Researcher: The target is a putative AsnC family transcriptional regulator from Halobacteria: MASEELDSVNKGILYLLQEDARKNTTTAIGEQVGVSSSTVANRITKLEEDGIITGYHPTIDYEQTGMGHHLLIMATIPIGDQEGIVDDLVSVPGVVSVSELLTNNANLSIELVGQNKQEIEKSIGEMSELGIDIERIDLLKRIRASPYNHFGKEFTNEDDTG

The starting design is an 87-residue minibinder: SAQERRNAERKRKMFGNLGMIKEHASGEDLARARELEEETRAATTSRSVNAVISYIISLLFKLKREGIDPAAFKEIFHGALEVVLSS

A model of the two together, with the target as the first chain:
């Protein structure tokens, strides 16, 4: 059922949205995947309703916004109330990503941004008070992302794939 | 080079951080701190210096879990974070 719902049109839509969700209008997507813009809009709405598309977020150069510190923090959630702790973590000022890993130790990867050392120290203190065991703090230099090529790049008519 | 001077400055601060850790550590933690002093001395690249400061911070958080004086933790972490952010 689910794999049949990701036909070539839906895969092309996902690819183009991952490439640039803001600039790839429903008209532009429709031209590239061979359907009307209203079909694209309906497909996108369905993908959102089904939870396949979970959100739209710009990628940000935080340094240019005045957030000159970008850290990767590896930590461990103690056994117990793990779901509540993760929800609280995403609310700590400066936390921009939390990833849970399927392992016993170092099972959290947290991205933290801040303008200065004092903000970073405060946020790390708040995270630590939630009961996680911080194991490693590294400075992030650069993050790069790319569309999943096998969603359906081959199902689009894009001439300039850059 | 400028990077060699920066790394030398970072290592001086790391030795200071480890000195304060040793004042509050015993047993295995003290042995680990002394091991990290040797690793700090041996580190010659930004990558190796970055690795050692991460290990120092890990030891500091272990000491926090074991009940190190909160004022000491705060002072040492302040200095260690400065090393991280100055890479």
């Amino acid at each position: 059922m689910a794999s049949e719902e990701l036909d070539s049109v839906n895969k092309g839509i996902l690819y183009l949205l991952q490439e640039d969700a803001r600039k790839n209008t429903t008209t532009a997507i429709g031209e590239q995947v061979g359907v009307s813009s209203s079909t694209v809009a309906n497909r996108i709405t369905k993908l959102e309703e089904d939870g396949i598309i979970t959100g739209y977020h710009p990628t940000i150069d935080y340094e240019q916004t005045g957030m000159g510190h970008h850290l990767l923090i590896m930590a461990t959630i103690p056994i117990g109330d793990q779901e509540g702790i993760v929800d609280d973590l995403v609310s700590v000022p400066g936390v921009v990503s939390v990833s849970e890993l399927l392992t016993n130790n170092a099972n959290l990867s947290i991205e933290l941004v801040g303008q200065n050392k004092q903000e970073i120290e405060k946020s790390i203190g708040e995270m630590s008070e939630l009961g996680i065991d911080i194991e490693r703090i590294d400075l992030l230099k650069r993050i790069r992302a790319s569309p999943y090529n096998h969603f359906g790049k081959e199902f689009t008519n894009e001439d300039d794939t850059g | 080079s400028a990077q060699e001077r920066r790394n030398a400055e970072r290592k001086r601060k790391m030795f200071g951080n480890l000195g304060m850790i040793k004042e509050h550590a015993s047993g295995e933690d003290l042995a680990r701190a002394r091991e990290l002093e040797e690793e700090t001395r041996a580190a010659t690249t930004s990558r190796s210096v970055n690795a050692v400061i991460s290990y120092i911070i890990s030891l500091l958080f272990k000491l926090k879990r074991e009940g190190i004086d909160p004022a000491a933790f705060k002072e040492i972490f302040h200095g260690a974070l400065e090393v991280v952010l100055s890479s």

Where do they meet?

Modeller: All structures and outcomes here are computed, not measured. The binder's third helix, including Ser54, Ser58, Phe61 and Arg65, lies along a target strand from Asp133 to Asp138. Its fourth helix, including Phe77, His78, Leu81 and Leu85, faces a target helix bearing Lys117, Ile120, Glu121 and Ile124.

Researcher: What happens on changing the binder's phenylalanine 61 to asparagine?

Modeller: The design is a poorer predicted binder than the start. Phe61 rests against the target's Ile134, a nonpolar contact that a small amide probably cannot replace. The variant has no reliable placement, so its contacts are unknown.

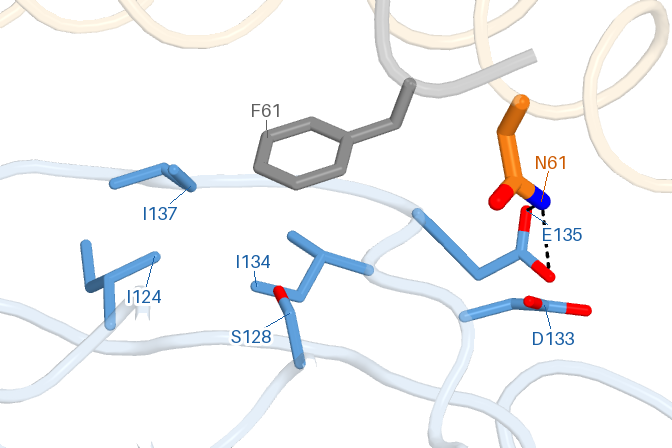
Phenylalanine 61 to asparagine, with the old side chain gray, the new one orange and target residues, including Ile134 and Ile137, blue. In every panel, a dashed line is a polar contact in that particular model; the text counts only contacts that most of the models share.

Researcher: And phenylalanine 61 to isoleucine?

Modeller: That is far less likely to bind, by the model. Its position on the target is uncertain, but the result suggests that hydrophobicity alone cannot stand in for the ring.

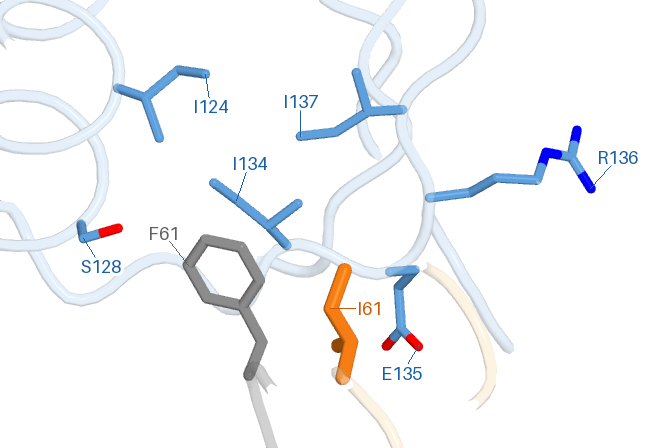
Phenylalanine 61 to isoleucine, near target Ile124, Ile134 and Ile137.

Researcher: What about arginine 65 to tyrosine?

Modeller: It gives a poorer predicted binder. Arg65 lies against the target's Asp133, where a flexible, positive side chain plausibly suits the acidic surroundings. There is no dependable structure to show what tyrosine does instead.

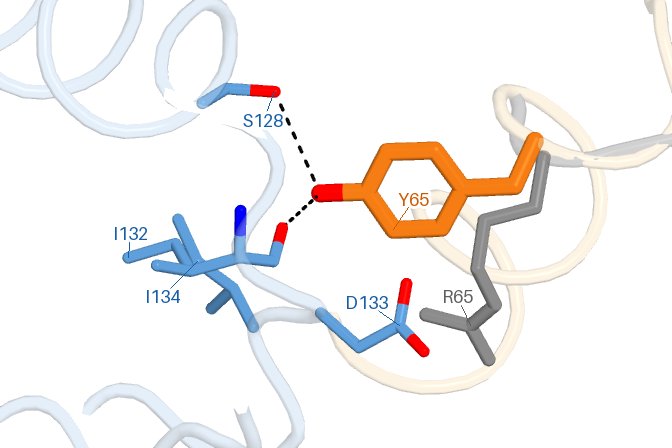
Arginine 65 to tyrosine, near target Asp133 and Ile134.

Researcher: On the fourth helix, how does leucine 85 to phenylalanine fare?

Modeller: By the model, it is less likely to bind, so the start remains the running best. Leu85 nestles against the target's His69 and Lys117. A ring may be too bulky there, though the variant cannot be placed well enough to tell.

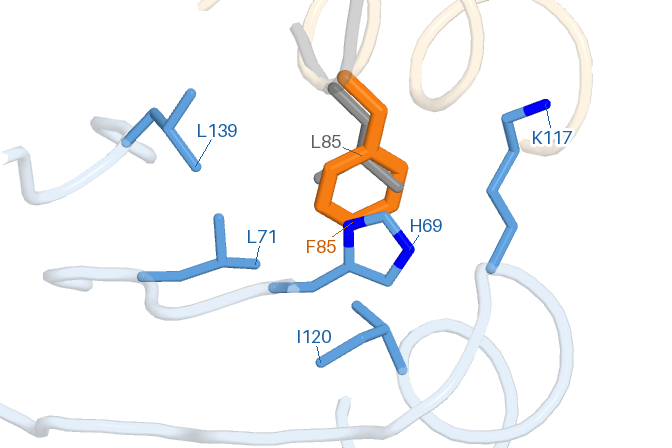
Leucine 85 to phenylalanine, near target His69, Leu71 and Lys117.

Researcher: And histidine 78 to serine?

Modeller: This is a far better predicted binder and becomes the running best. His78 both presses against and hydrogen-bonds to the target's Lys117 and Glu121. Serine keeps those bonds, including one from its backbone to Lys117, without the bulk. That may let the helices settle together more comfortably, even though the binder's Ser54 loses its bond to the backbone of target Ile137.

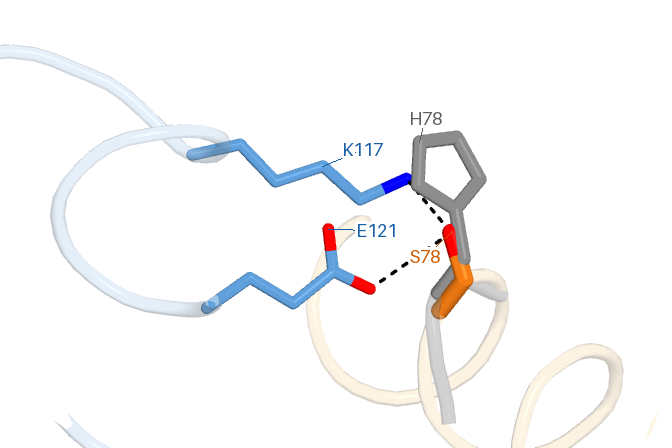
Histidine 78 to serine, beside target Lys117 and Glu121.

Researcher: With Ser78 carried forward, what does leucine 81 to glutamate do?

Modeller: It makes the design much less likely to bind, by the model. Leu81 sits against the target's Lys117, Ile120 and Glu121. The new arrangement is unresolved, but a negative charge beside nonpolar Ile120 and acidic Glu121 is probably costly.

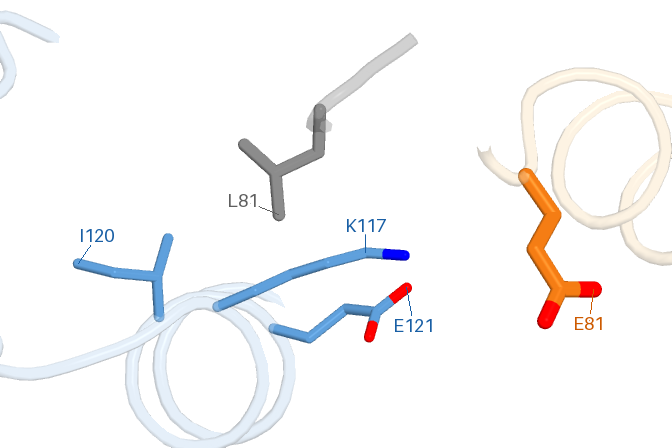
Leucine 81 to glutamate, overlaid on the earlier design's pose, with target Lys117, Ile120 and Glu121.

Researcher: How does phenylalanine 61 to isoleucine do alongside Ser78?

Modeller: It is a far poorer predicted binder than the running best. Here Phe61 reaches the target's Ile134 and Ile137, whereas isoleucine meets Ile134 and Glu135. The binder's Arg65 loses its hydrogen bond to the Ile134 backbone and Leu81 leaves target Lys117, although Leu85 picks up target Leu71. A short, branched side chain seems unable to span the patch the ring covers.

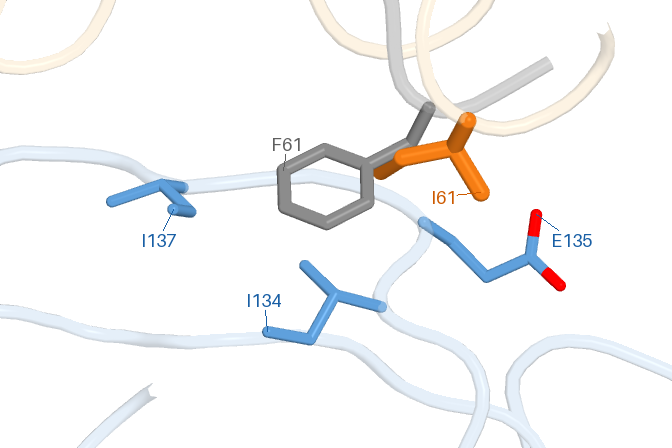
Phenylalanine 61 to isoleucine, with target Ile134, Glu135 and Ile137.

Researcher: And phenylalanine 61 to asparagine, on that same running best?

Modeller: The model makes it less likely to bind. Asparagine only grazes target residues 133 to 135, and the binder's Ser58 and Arg65 lose their hydrogen bonds to that strand's backbone, while Ser54 gains contact with target Arg136. The ring may help hold its neighbours in register. The contacts don't explain why isoleucine costs more.

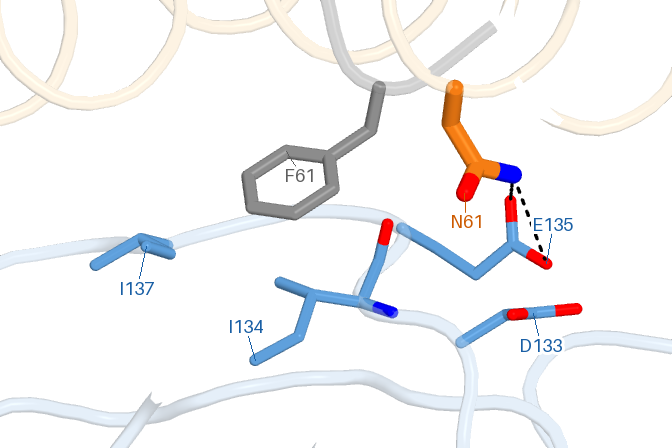
Phenylalanine 61 to asparagine, with target Asp133, Ile134, Glu135 and Ile137.

Researcher: What comes of serine 58 to asparagine?

Modeller: A poorer predicted binder. Either residue hydrogen-bonds to the backbone of the target's Glu135, so the contacts leave the difference unexplained. Serine may simply fit better so close to the strand.

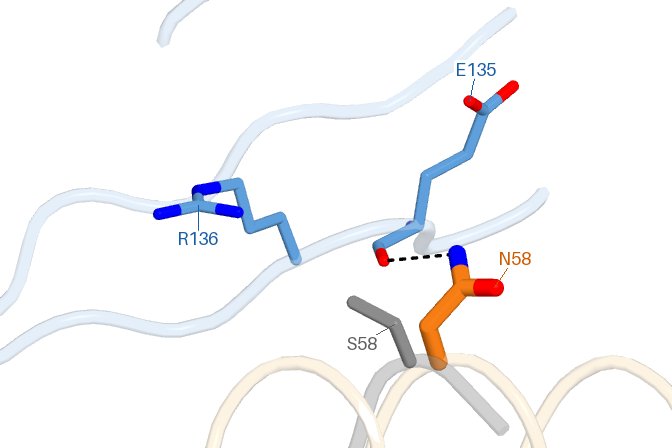
Serine 58 to asparagine, beside target Glu135 and Arg136.

Researcher: What about valine 84 to methionine?

Modeller: The design is more likely to bind, by the model, and is the new running best. Valine only skims the target's Leu71 and Leu139, while the longer methionine settles onto Ile137 and Leu139, probably burying more nonpolar surface. Elsewhere, the binder's Ser54 regains its bond to the Ile137 backbone, Arg65 forms a salt bridge with target Glu135, and Leu85 reaches target Ile120. Ser78 gives up its bond to target Glu121.

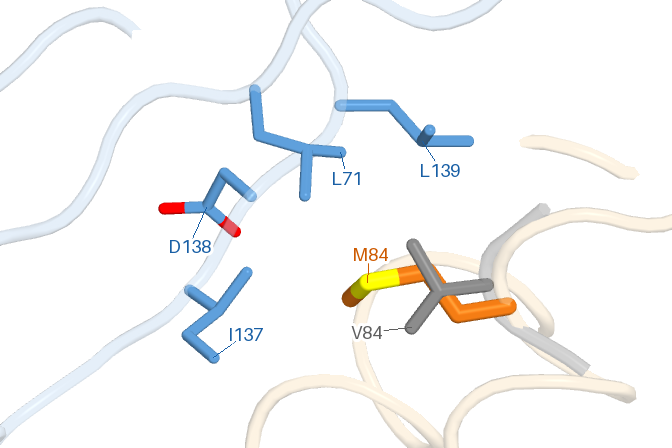
Valine 84 to methionine, near target Leu71, Ile137 and Leu139.

Researcher: Keeping Ser78 and Met84, what does leucine 85 to aspartate do?

Modeller: It yields a much poorer predicted binder. Leucine touches the target's His69, Lys117 and Ile120, but aspartate keeps only His69. The binder's Arg65 salt bridge goes, and Ser78 trades its backbone bond to Lys117 for a bond to target Glu121. A short, charged group appears ill suited to this partly nonpolar spot.

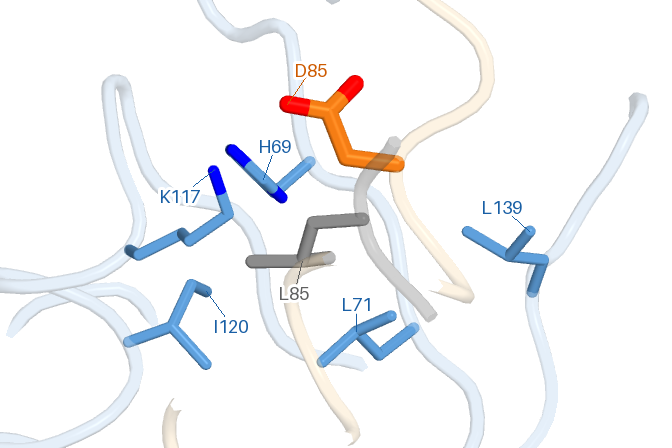
Leucine 85 to aspartate, near target His69, Lys117 and Ile120.

Researcher: And serine 54 to histidine?

Modeller: That design is less likely to bind, by the model. Histidine keeps serine's hydrogen bonds to the target's Asp138 and Ile137 backbone, and also leans on Asp138. However, the binder's Arg65 loses its salt bridge and Phe77 parts from target Glu121, so the extra bulk may shift the wider interface.

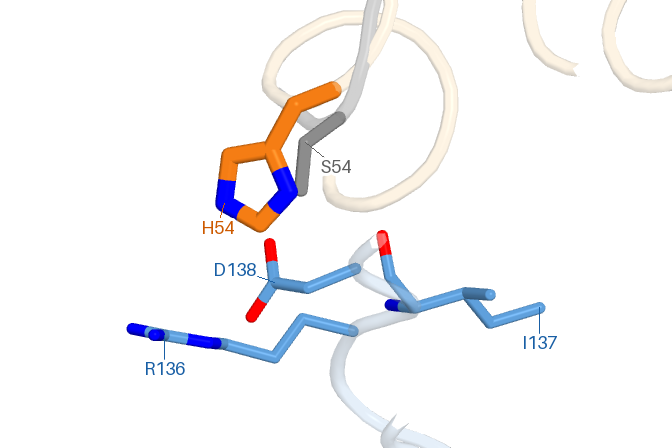
Serine 54 to histidine, beside target Arg136, Ile137 and Asp138.

Researcher: How does lysine 64 to leucine fare?

Modeller: Predicted binding is about the same, and Lys64 stays. Although it hydrogen-bonds to the target's Ser128 in the starting design, it merely brushes that residue in the running best, as does leucine.

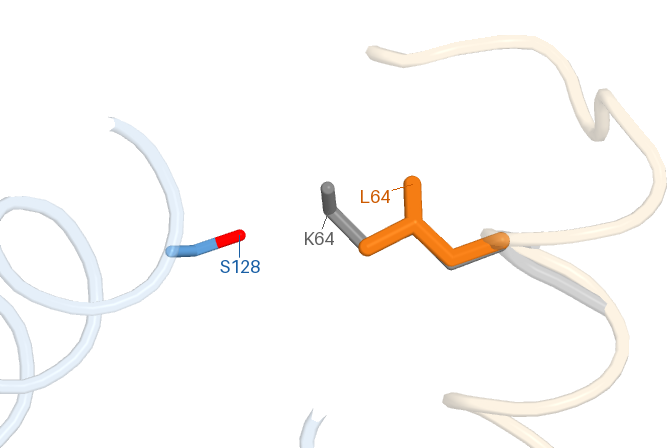
Lysine 64 to leucine, near target Ser128.

Researcher: What about phenylalanine 61 to tyrosine?

Modeller: It is about as likely to bind, by the model, so Phe61 is kept. Tyrosine holds the contact with target Ile134, though the one with Ile137 and the binder's Arg65 salt bridge drop out. Set beside isoleucine and asparagine, this suggests that an aromatic ring matters more than any single contact.

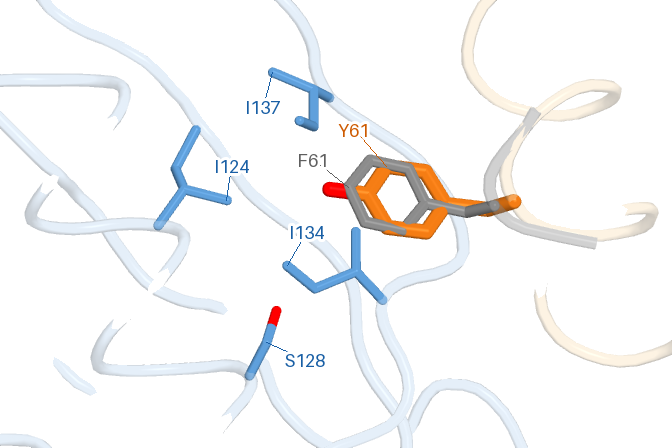
Phenylalanine 61 to tyrosine, near target Ile124, Ile134 and Ile137.

Researcher: And alanine 2 to glutamate?

Modeller: Predicted binding is essentially unchanged, and the running best stands. This position is in the binder's first helix, where neither residue makes lasting contact with the target.

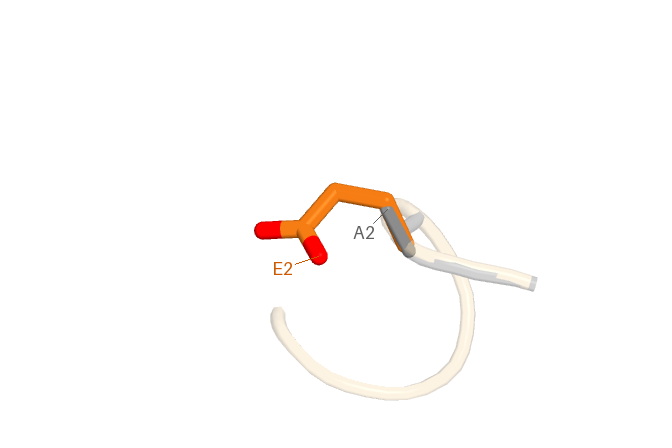
Alanine 2 to glutamate, with no target residue near enough to draw.

Researcher: What does leucine 81 to tyrosine do?

Modeller: The result is a poorer predicted binder. Tyrosine keeps leucine's contacts with target Lys117 and Ile120, but leaves Glu121 to touch and hydrogen-bond to His69. The binder's Phe61 gains target Ile124 and Gly125, while Arg65 exchanges its hold on target residues 133 to 135 for a bond to the Ile132 backbone. The larger ring may push the binder out of its favored alignment.

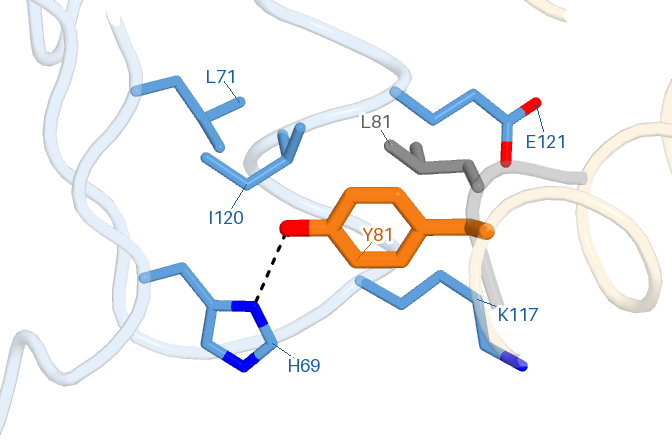
Leucine 81 to tyrosine, near target His69, Lys117, Ile120 and Glu121.

Researcher: Which design is best overall?

Modeller: The one combining histidine 78 to serine with valine 84 to methionine. It is a far better predicted binder than the start, and its interface is modelled with confidence. Its sequence is: SAQERRNAERKRKMFGNLGMIKEHASGEDLARARELEEETRAATTSRSVNAVISYIISLLFKLKREGIDPAAFKEIFSGALEVMLSS

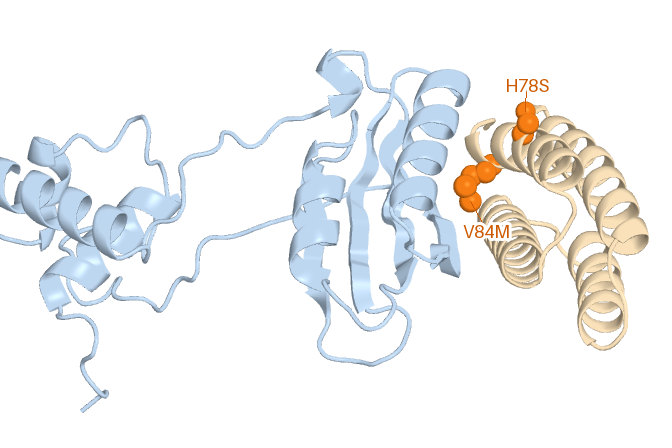
The whole final complex, with the target pale blue, the binder pale orange and the changed side chains, Ser78 and Met84, as orange spheres.

Researcher: So what does this target want from a binder?

Modeller: The predictions favor a nonpolar core with well-matched shapes. That means an aromatic ring at binder position 61 against target Ile134, methionine at 84 reaching Ile137 and Leu139, and leucines at 81 and 85 against Lys117 and Ile120. The binder's Ile57 and Phe77 also cover target Ile137, though no change tests them.

Around that core, they favor small hydrogen-bonding residues, with serines at 54 and 58 along the target strand and at 78 beside Lys117, plus arginine at 65 facing acidic Asp133 and Glu135. They disfavor negative charges or aromatic rings at 81 and 85, loss of the ring at 61, tyrosine at 65, and the larger residues tried in place of those serines. The changes at binder positions 2 and 64, which have little or no target contact, make little predicted difference.